# Substitutions in a nanobody designed against a RelE/ParE family toxin

The starting design was a 121-residue nanobody (VHH) modelled against a type II toxin-antitoxin system RelE/ParE family toxin from Streptosporangiales, with CDR2 resting on target helices and CDR3 running along a target strand. All structures and outcomes here were computed, and none rests on a binding measurement.

Target sequence: MEQATEYLLGLATARSKRKRRQAFDVAILLEELGATGVLENPLQHRQLEGELWELKTTELRLPYYELMDAEHGRIARITHVFEKAKGKTAEGKIPRAHIRRGLAIIEEDRKC

Starting nanobody: EVQLVESGGGLVQPGGSLRLSCAASGSISNFFYMAWYRQAPGKGRELVAGIRLVVLTNYADSVKGRFTISRDNAKNTLYLQMNSLRPEDTAVYYCAFRPLGYIYFGGFAYWGQGTLVTVSS

Modelled complex:
Amino acid sequence: MEQATEYLLGLATARSKRKRRQAFDVAILLEELGATGVLENPLQHRQLEGELWELKTTELRLPYYELMDAEHGRIARITHVFEKAKGKTAEGKIPRAHIRRGLAIIEEDRKC
Amino acid sequence: EVQLVESGGGLVQPGGSLRLSCAASGSISNFFYMAWYRQAPGKGRELVAGIRLVVLTNYADSVKGRFTISRDNAKNTLYLQMNSLRPEDTAVYYCAFRPLGYIYFGGFAYWGQGTLVTVSS
Repeated sequence: MEQATEYLLGLATARSKRKRRQAFDVAILLEELGATGVLENPLQHRQLEGELWELKTTELRLPYYELMDAEHGRIARITHVFEKAKGKTAEGKIPRAHIRRGLAIIEEDRKC
Repeated sequence: EVQLVESGGGLVQPGGSLRLSCAASGSISNFFYMAWYRQAPGKGRELVAGIRLVVLTNYADSVKGRFTISRDNAKNTLYLQMNSLRPEDTAVYYCAFRPLGYIYFGGFAYWGQGTLVTVSS
């Protein structure tokens, strides 16, 4: 949780125009999801493993999982944010460490 | 939860200025989107200005150059500085905040109760 917030805030305040664009792309995606409740473009999200999914922008990946909140109904929690791998073969380049990190955060959340 | 209270509305002559405040009951650093909307009588609610991810601002074309959105994290307050006011800016102004780190598929945001701004001679 803190990582995703800190990461995105860091991008939004960066001197680099490229990094600020990365943050803007995420903000637009999150606003669209919050407004519609539906992802219409399958290239913007996919399942990684078990209940872990990921949202995608051009340069960033945002693993998430869905849960049912007693007050707010269906919600998604973004576990962390990372930059897309530099390689061209994206299908073979999903870092397993990021999958393990996302799954570990789900387990940690459930201890509460 | 988070409660939002707007203040600073009132009656002002065309060309005048007002500063709206939206005070939050909790930390505003946890919101990815904070915005001002307005609703004129008989019309729908429209976006006026927003801040995404703390610093990424956007404005409706009708207010660009005249209004400035800003925030003060220490006071947990969102501001709207309104200059060069026109009669068409007359509306009830609302603030809305959406949390960071979660996506609410029902379209959830925290809303204030609104503050009335009247611009007339």

Numbering is sequential along each chain and follows no antibody scheme. In CDR2, Leu53, Val54, Val55 and Leu56 covered a largely nonpolar surface including target Leu8, Leu9, Ala12 and Phe24, while Arg52 formed a salt bridge with target Glu31. In CDR3, the backbones of Gly101, Ile103 and Phe105 hydrogen-bonded to target Ile78, Ala76 and Arg74, respectively.

All substitutions were in the nanobody. Each mutant was built on and compared with the best design so far, called the reference, which was initially the starting design.

## 1. S29L/G101M

Ser29 in CDR1 grazed target Thr5, and Gly101 in CDR3 made a backbone hydrogen bond to target Ile78. Replacing them was predicted to be neutral, and the reference was retained. Met101 kept that bond and packed against target Ala4, Thr5 and Ile78, whereas Leu29 found no stable partner. Position 101 apparently had room for a long side chain, although the loss of Gly107's bond to target Gly34 may have offset any gain.

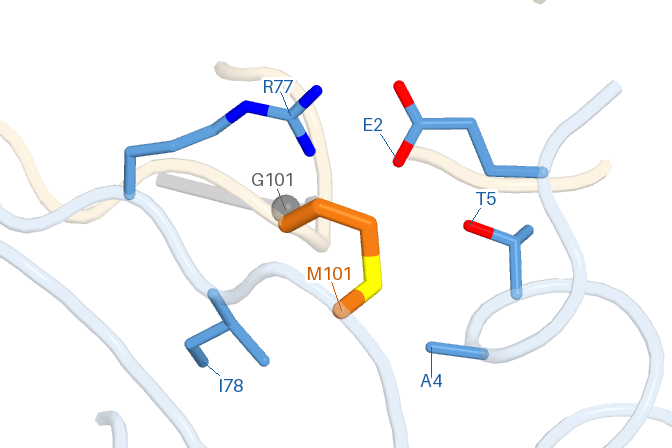
G101M near target Ala4, Thr5 and Ile78, with the old side chain gray, the new one orange and target residues blue. Here and below, any dashes link polar atoms that lie close in one sampled model; only those that persist from model to model count as bonds in the text.

## 2. F32S/I103V

Phe32 in CDR1 touched target Leu30. Ile103 in CDR3 lay against target Leu30, Leu33, Ala76 and Ile78, between helix and strand. The mutant was predicted to be neutral and was not adopted. Ser32 lost contact, while Val103 kept both leucines and the backbone bond to Ala76, suggesting that a slightly smaller hydrophobic side chain sufficed.

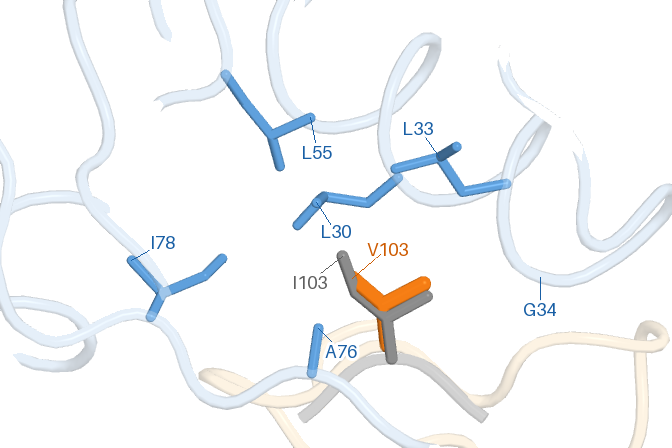
I103V beside target Leu30, Leu33, Ala76 and Ile78.

## 3. Y104R/G107E

In CDR3, Tyr104 packed against target His72 and Ile75, and Gly107 shared a backbone hydrogen bond with target Gly34. Introducing charges at both sites was predicted to be deleterious, so the reference stood. The complex could not be modelled reliably. Losing the aromatic ring or placing a carboxylate near the helix could each have contributed.

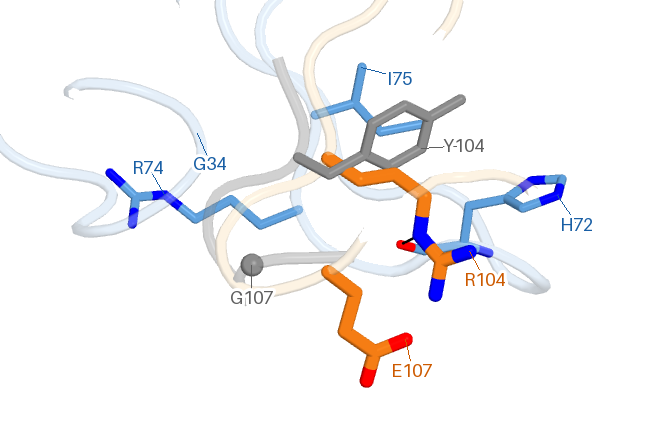
Y104R/G107E with target Gly34, His72, Arg74 and Ile75.

## 4. R52L/I103F

Arg52 in CDR2 touched target Ala27 and paired with Glu31, while Ile103 occupied the nonpolar patch around target Leu30 and Leu33. The predicted effect was deleterious, and the mutant was discarded. Its placement was uncertain, but leucine offers Glu31 no polar partner, and phenylalanine may have been too bulky for the patch.

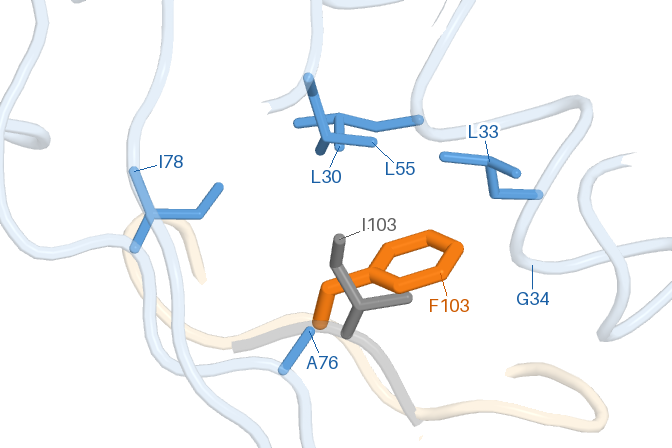
I103F among target Leu30, Leu33, Ala76 and Ile78.

## 5. S29W/I103R/Y104F

These substitutions replaced Ser29 at the edge of target Thr5, Ile103 on the leucine patch and Tyr104 against target His72 and Ile75. Together they were predicted to be strongly deleterious and were dropped. No dependable binding mode emerged. A charged arginine among nonpolar residues was a plausible cause, though its effect was not isolated.

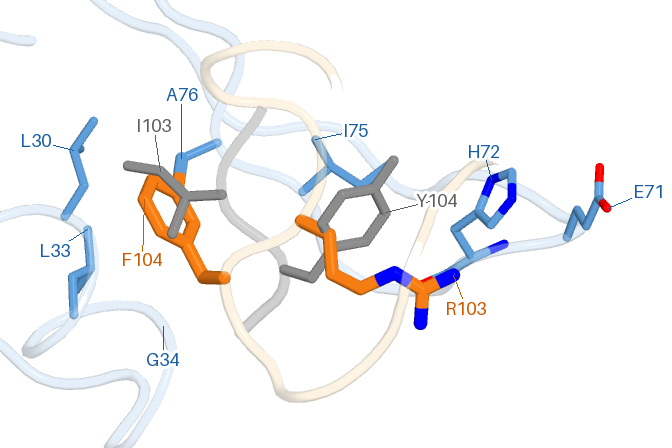
Y104F and I103R near target Leu30, Leu33, His72 and Ile75.

## 6. G101T/Y104G

Gly101 bonded to the backbone of target Ile78, and Tyr104 covered target His72 and Ile75. This pair was predicted to be deleterious, leaving the reference unchanged. The model gave no trustworthy contacts. Glycine at 104 removed a packing surface and probably loosened the loop, and the β-branched threonine may have fitted less well than methionine had.

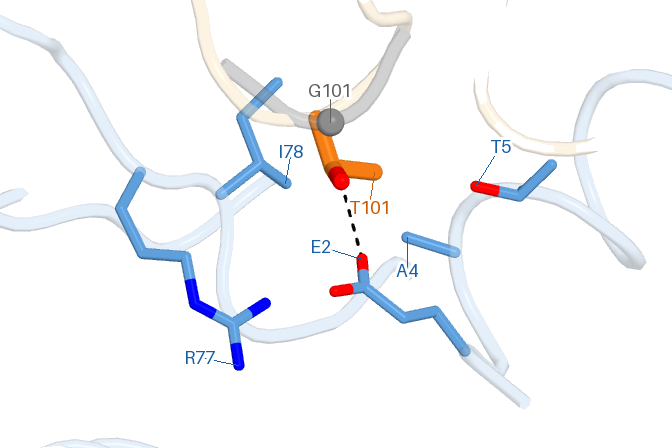
G101T beside target Ala4, Thr5 and Ile78.

## 7. Y102E/Y104S

Two CDR3 tyrosines lay along the strand, Tyr102 on target Ile75 and Arg77 and Tyr104 on target His72 and Ile75. Their replacement was predicted to be deleterious and was not kept. The nanobody had no well-defined position. Glutamate might have paired with Arg77, but removing both rings probably left Ile75 poorly covered.

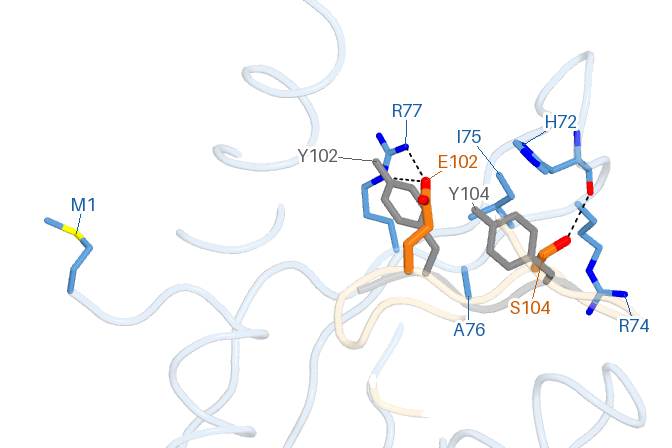
Y102E/Y104S with target His72, Ile75 and Arg77.

## 8. L100N/I103T

Leu100 in CDR3 contacted target Thr5, and Ile103 sat on the leucine patch. The more polar mutant was predicted to be deleterious and was set aside. Its docking was unreliable. Threonine resembles the tolerated valine in shape, so polarity at 103 may have been costly, although Asn100 could also have been responsible.

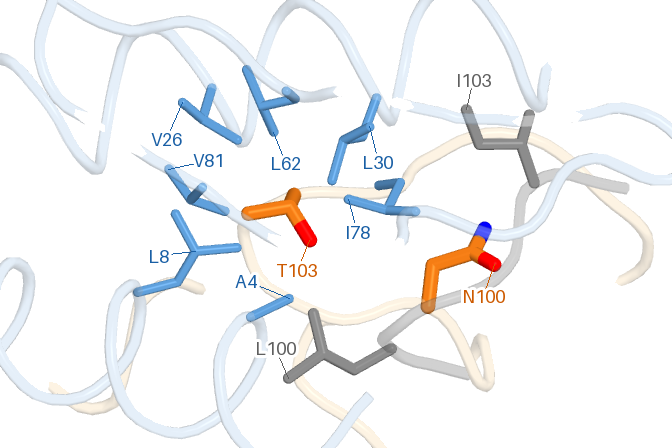
I103T and L100N, overlaid on the reference pose, with target Ala4, Leu8, Leu30 and Ile78.

## 9. Y102M/G107T

Tyr102 rested on target Ile75 and Arg77, and Gly107 bonded to target Gly34. The prediction was neutral, and the reference remained. Met102 preserved both contacts, suggesting that nonpolar bulk could replace the ring. Thr107 only brushed Gly34, so the Gly107 hydrogen bond appeared dispensable.

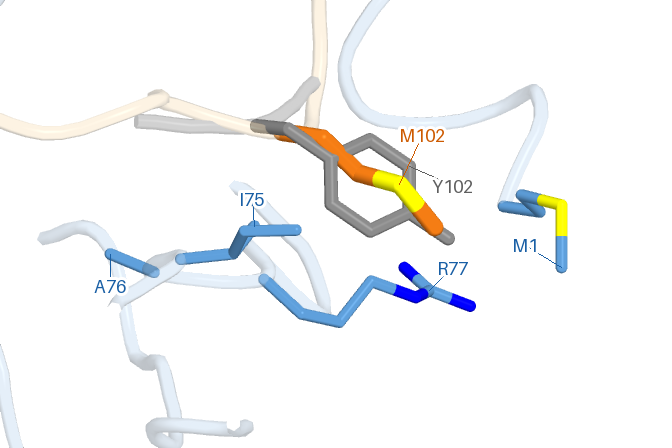
Y102M against target Ile75 and Arg77.

## 10. G101L/F105Y/F108Y

In CDR3, Gly101 bonded to target Ile78, Phe105 packed against target Gly37, Glu66 and Arg74 through Ala76, and Phe108 touched target His72. The combination was predicted to be beneficial and became the reference.

Leu101 kept the backbone bond and added packing against target Glu2, Ala4 and Ile78. Tyr105 retained its bond to Arg74, reached target Leu33 and gained a hydrogen bond to Glu66, while Tyr108 only skimmed His72. The added packing and the hydroxyl near an acidic residue were both plausible contributors.

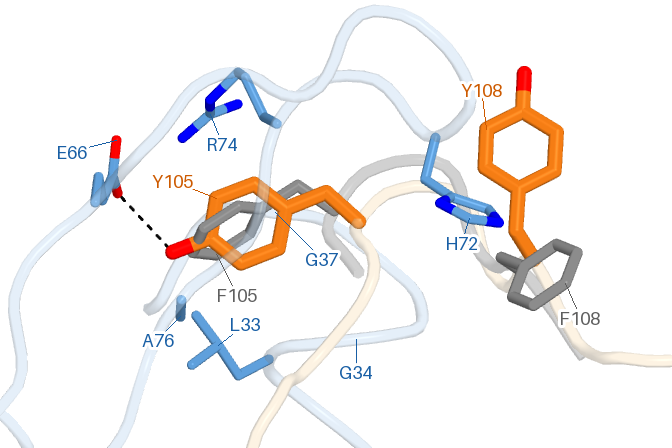
F105Y and F108Y with target Leu33, Glu66, His72 and Arg74.

## 11. L101V/Y104W

Leu101 contacted target Glu2, Ala4 and Ile78, and Tyr104 contacted target His72 and Ile75. This mutant was predicted to be deleterious and was not carried forward. Val101 kept the backbone bond but packed only against Glu2, whereas Trp104 retained both partners. Valine's shorter reach was a likely cause, although every mutant lacking Tyr104 had also fared worse.

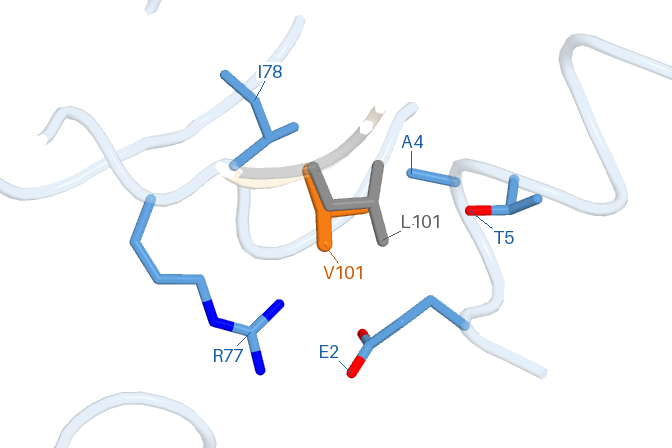
L101V near target Glu2, Ala4 and Ile78.

## 12. S29V/R52Y

Ser29 lightly touched target Thr5 and Leu9, while Arg52 lay on target Ala27 and formed the salt bridge with Glu31. The substitutions were predicted to be strongly beneficial, and both entered the reference.

Val29 made no persistent contact. Tyr52 packed against Ala27 and Glu31 and hydrogen-bonded to the latter. Elsewhere, nanobody Phe32 reached target Leu9, Tyr33 reached target Leu30, and framework Tyr37 bonded to Glu31, while Leu53 left target Ala23 and Ala27. A ring combining packing with polarity may have suited this helix better than arginine, though an indirect effect of Val29 was possible.

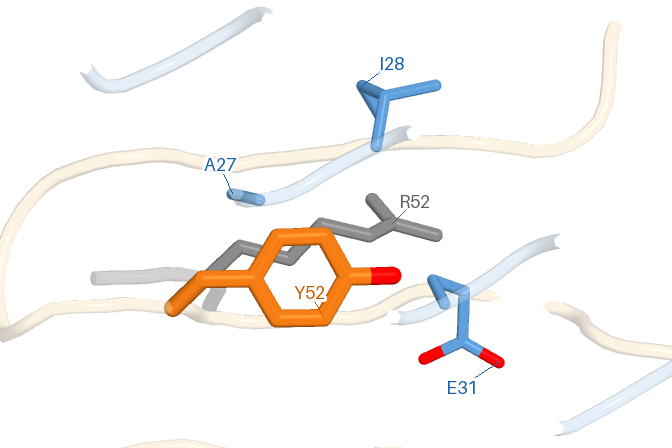
R52Y beside target Ala27, Ile28 and Glu31.

## 13. Y33V/A109R

Tyr33 in CDR1 packed against target Ala27, Leu30 and Glu31 and hydrogen-bonded to the Ala27 backbone. Ala109 in CDR3 bonded through its backbone to target His72. Changing both was predicted to be beneficial, giving a new reference.

Val33 made only marginal contact with Glu31, while Arg109 kept the bond to His72 and added packing there. Nanobody Arg98 gained a salt bridge to Glu31 and Asn58 reached target Phe24, although Tyr52 lost its hydrogen bond. The smaller residue at 33 may have opened space for Arg98.

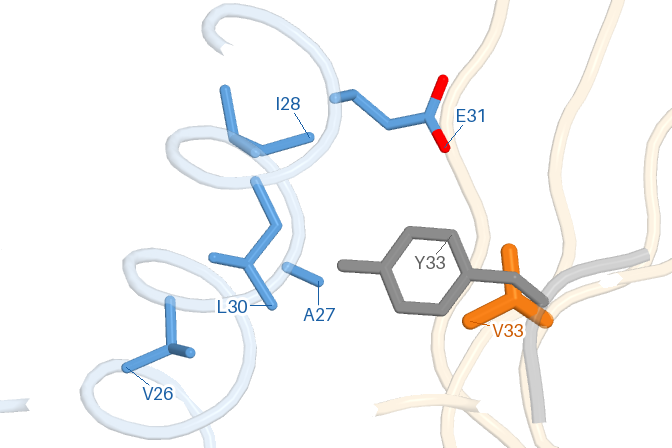
Y33V with target Ala27, Leu30 and Glu31.

## 14. I103V/Y108F

Ile103 contacted target Leu30, Leu33 and Ile78, and Tyr108 by now packed against and hydrogen-bonded to target Glu31. Trimming both was predicted to be neutral, so the reference was kept. Val103 again held the two leucines, and Phe108 only grazed Glu31 and target His72. The Arg98 salt bridge disappeared but Tyr52 regained its bond, suggesting that Glu31 could exchange polar partners at little cost.

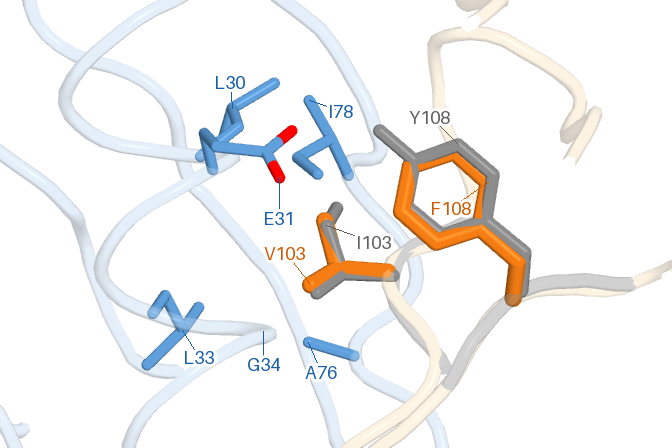
I103V/Y108F near target Leu30, Glu31, Leu33 and Ile78.

## 15. R98K/Y108W

Two CDR3 residues engaged target Glu31, Arg98 by a salt bridge and Tyr108 by a hydrogen bond and packing. The predicted effect was strongly deleterious, and neither substitution was kept. Lys98 made no lasting contact, Trp108 merely brushed target His72, and Ile103 shifted from target Ile78 to Ala76. Unlike in the previous mutant, Glu31 gained no replacement partner, which may explain the difference. The bulk of tryptophan could also have disturbed the loop.

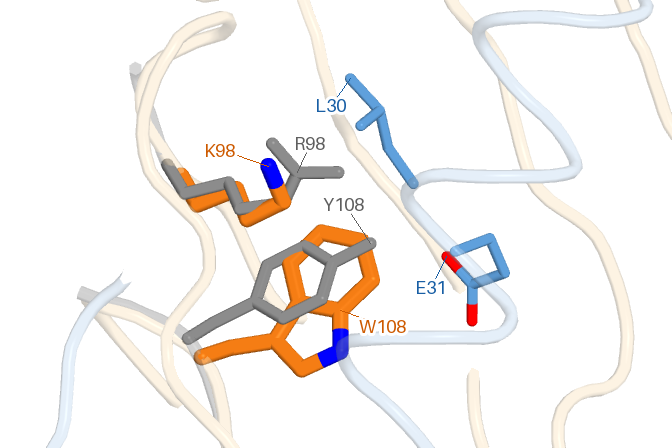
Y108W and R98K near target Leu30 and Glu31.

## 16. Y52R/R98F/Y105H

Tyr52 packed against target Ala27 and Glu31, Arg98 paired with Glu31, and Tyr105 spanned helix and strand while bonding to target Glu66. The triple mutant was predicted to be strongly deleterious and was discarded. Arg52 restored its original salt bridge and Phe98 packed against Glu31, but His105 kept only target Gly37 and the backbone bond to Arg74. A salt bridge apparently could not compensate for losing both tyrosines' packing.

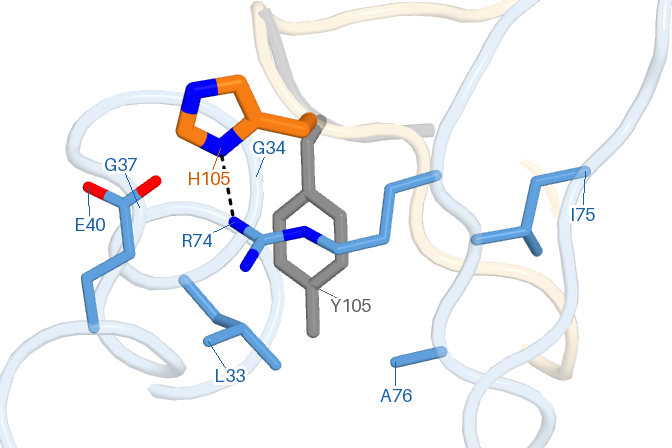
Y105H with target Leu33, Gly37, Arg74 and Ala76.

## 17. Y52M/V55Q

In CDR2, Tyr52 lay on target Ala27 and Glu31, and Val55 on target Ala12. The mutant was predicted to be deleterious, and the reference held. Met52 retained both partners, but Gln55 made no stable contact. Phe32 also lost target Thr5 and Leu9, and Asn58 lost target Phe24. Glutamine's polarity or methionine's flexibility may have unsettled the nanobody on these helices.

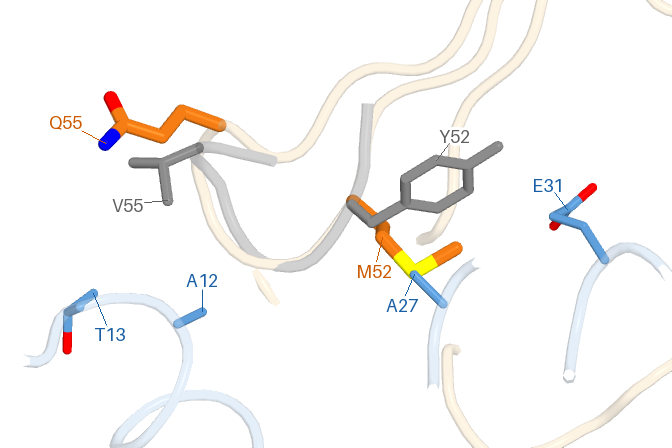
Y52M/V55Q with target Ala12, Thr13, Ala27 and Glu31.

## The final design

The best design was mutant 13, which carried S29V/Y33V/R52Y/G101L/F105Y/F108Y/A109R. Its interface was modelled with confidence, and it was predicted to be far better than the start.

Final nanobody: EVQLVESGGGLVQPGGSLRLSCAASGSIVNFFVMAWYRQAPGKGRELVAGIYLVVLTNYADSVKGRFTISRDNAKNTLYLQMNSLRPEDTAVYYCAFRPLLYIYYGGYRYWGQGTLVTVSS

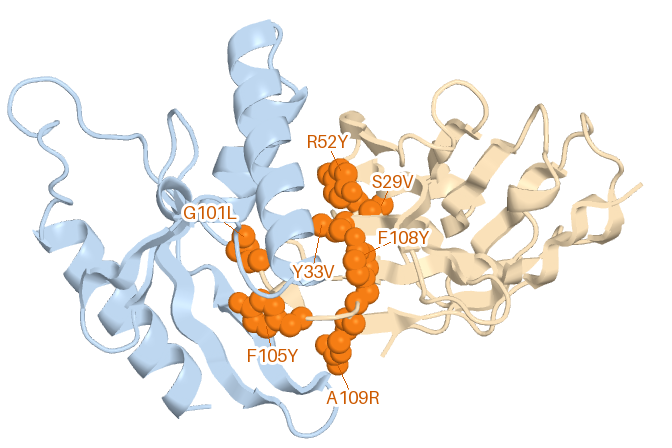
The whole final complex, with the target pale blue, the nanobody pale orange and side chains differing from the start as orange spheres.

## What the target wants from a binder

Because substitutions were always combined, preferences at single positions remained inferences. The predictions favored a CDR3 whose backbone at 101, 103 and 105 paired with target Ile78, Ala76 and Arg74. Along it, they favored leucine at 101, tyrosine or methionine at 102, isoleucine or valine at 103 against target Leu30 and Leu33, tyrosine at 104, and tyrosine at 105 reaching target Glu66.

On the helices, they favored tyrosine at 52 and nonpolar residues at 53, 55, 56 and 100. Target Glu31 appeared to need a polar partner, supplied by Arg98 and Tyr108 or alternatively by Tyr52. A small residue at 33 was favored together with arginine at 109, which packed against target His72.

The predictions disfavored mutants with polar, charged or aromatic residues at 103, β-branched residues at 101, any tested replacement of Tyr104 or Tyr52, or histidine at 105. Mutants that put polar side chains at 55 or 100, or withdrew partners from Glu31 without supplying another, were also disfavored.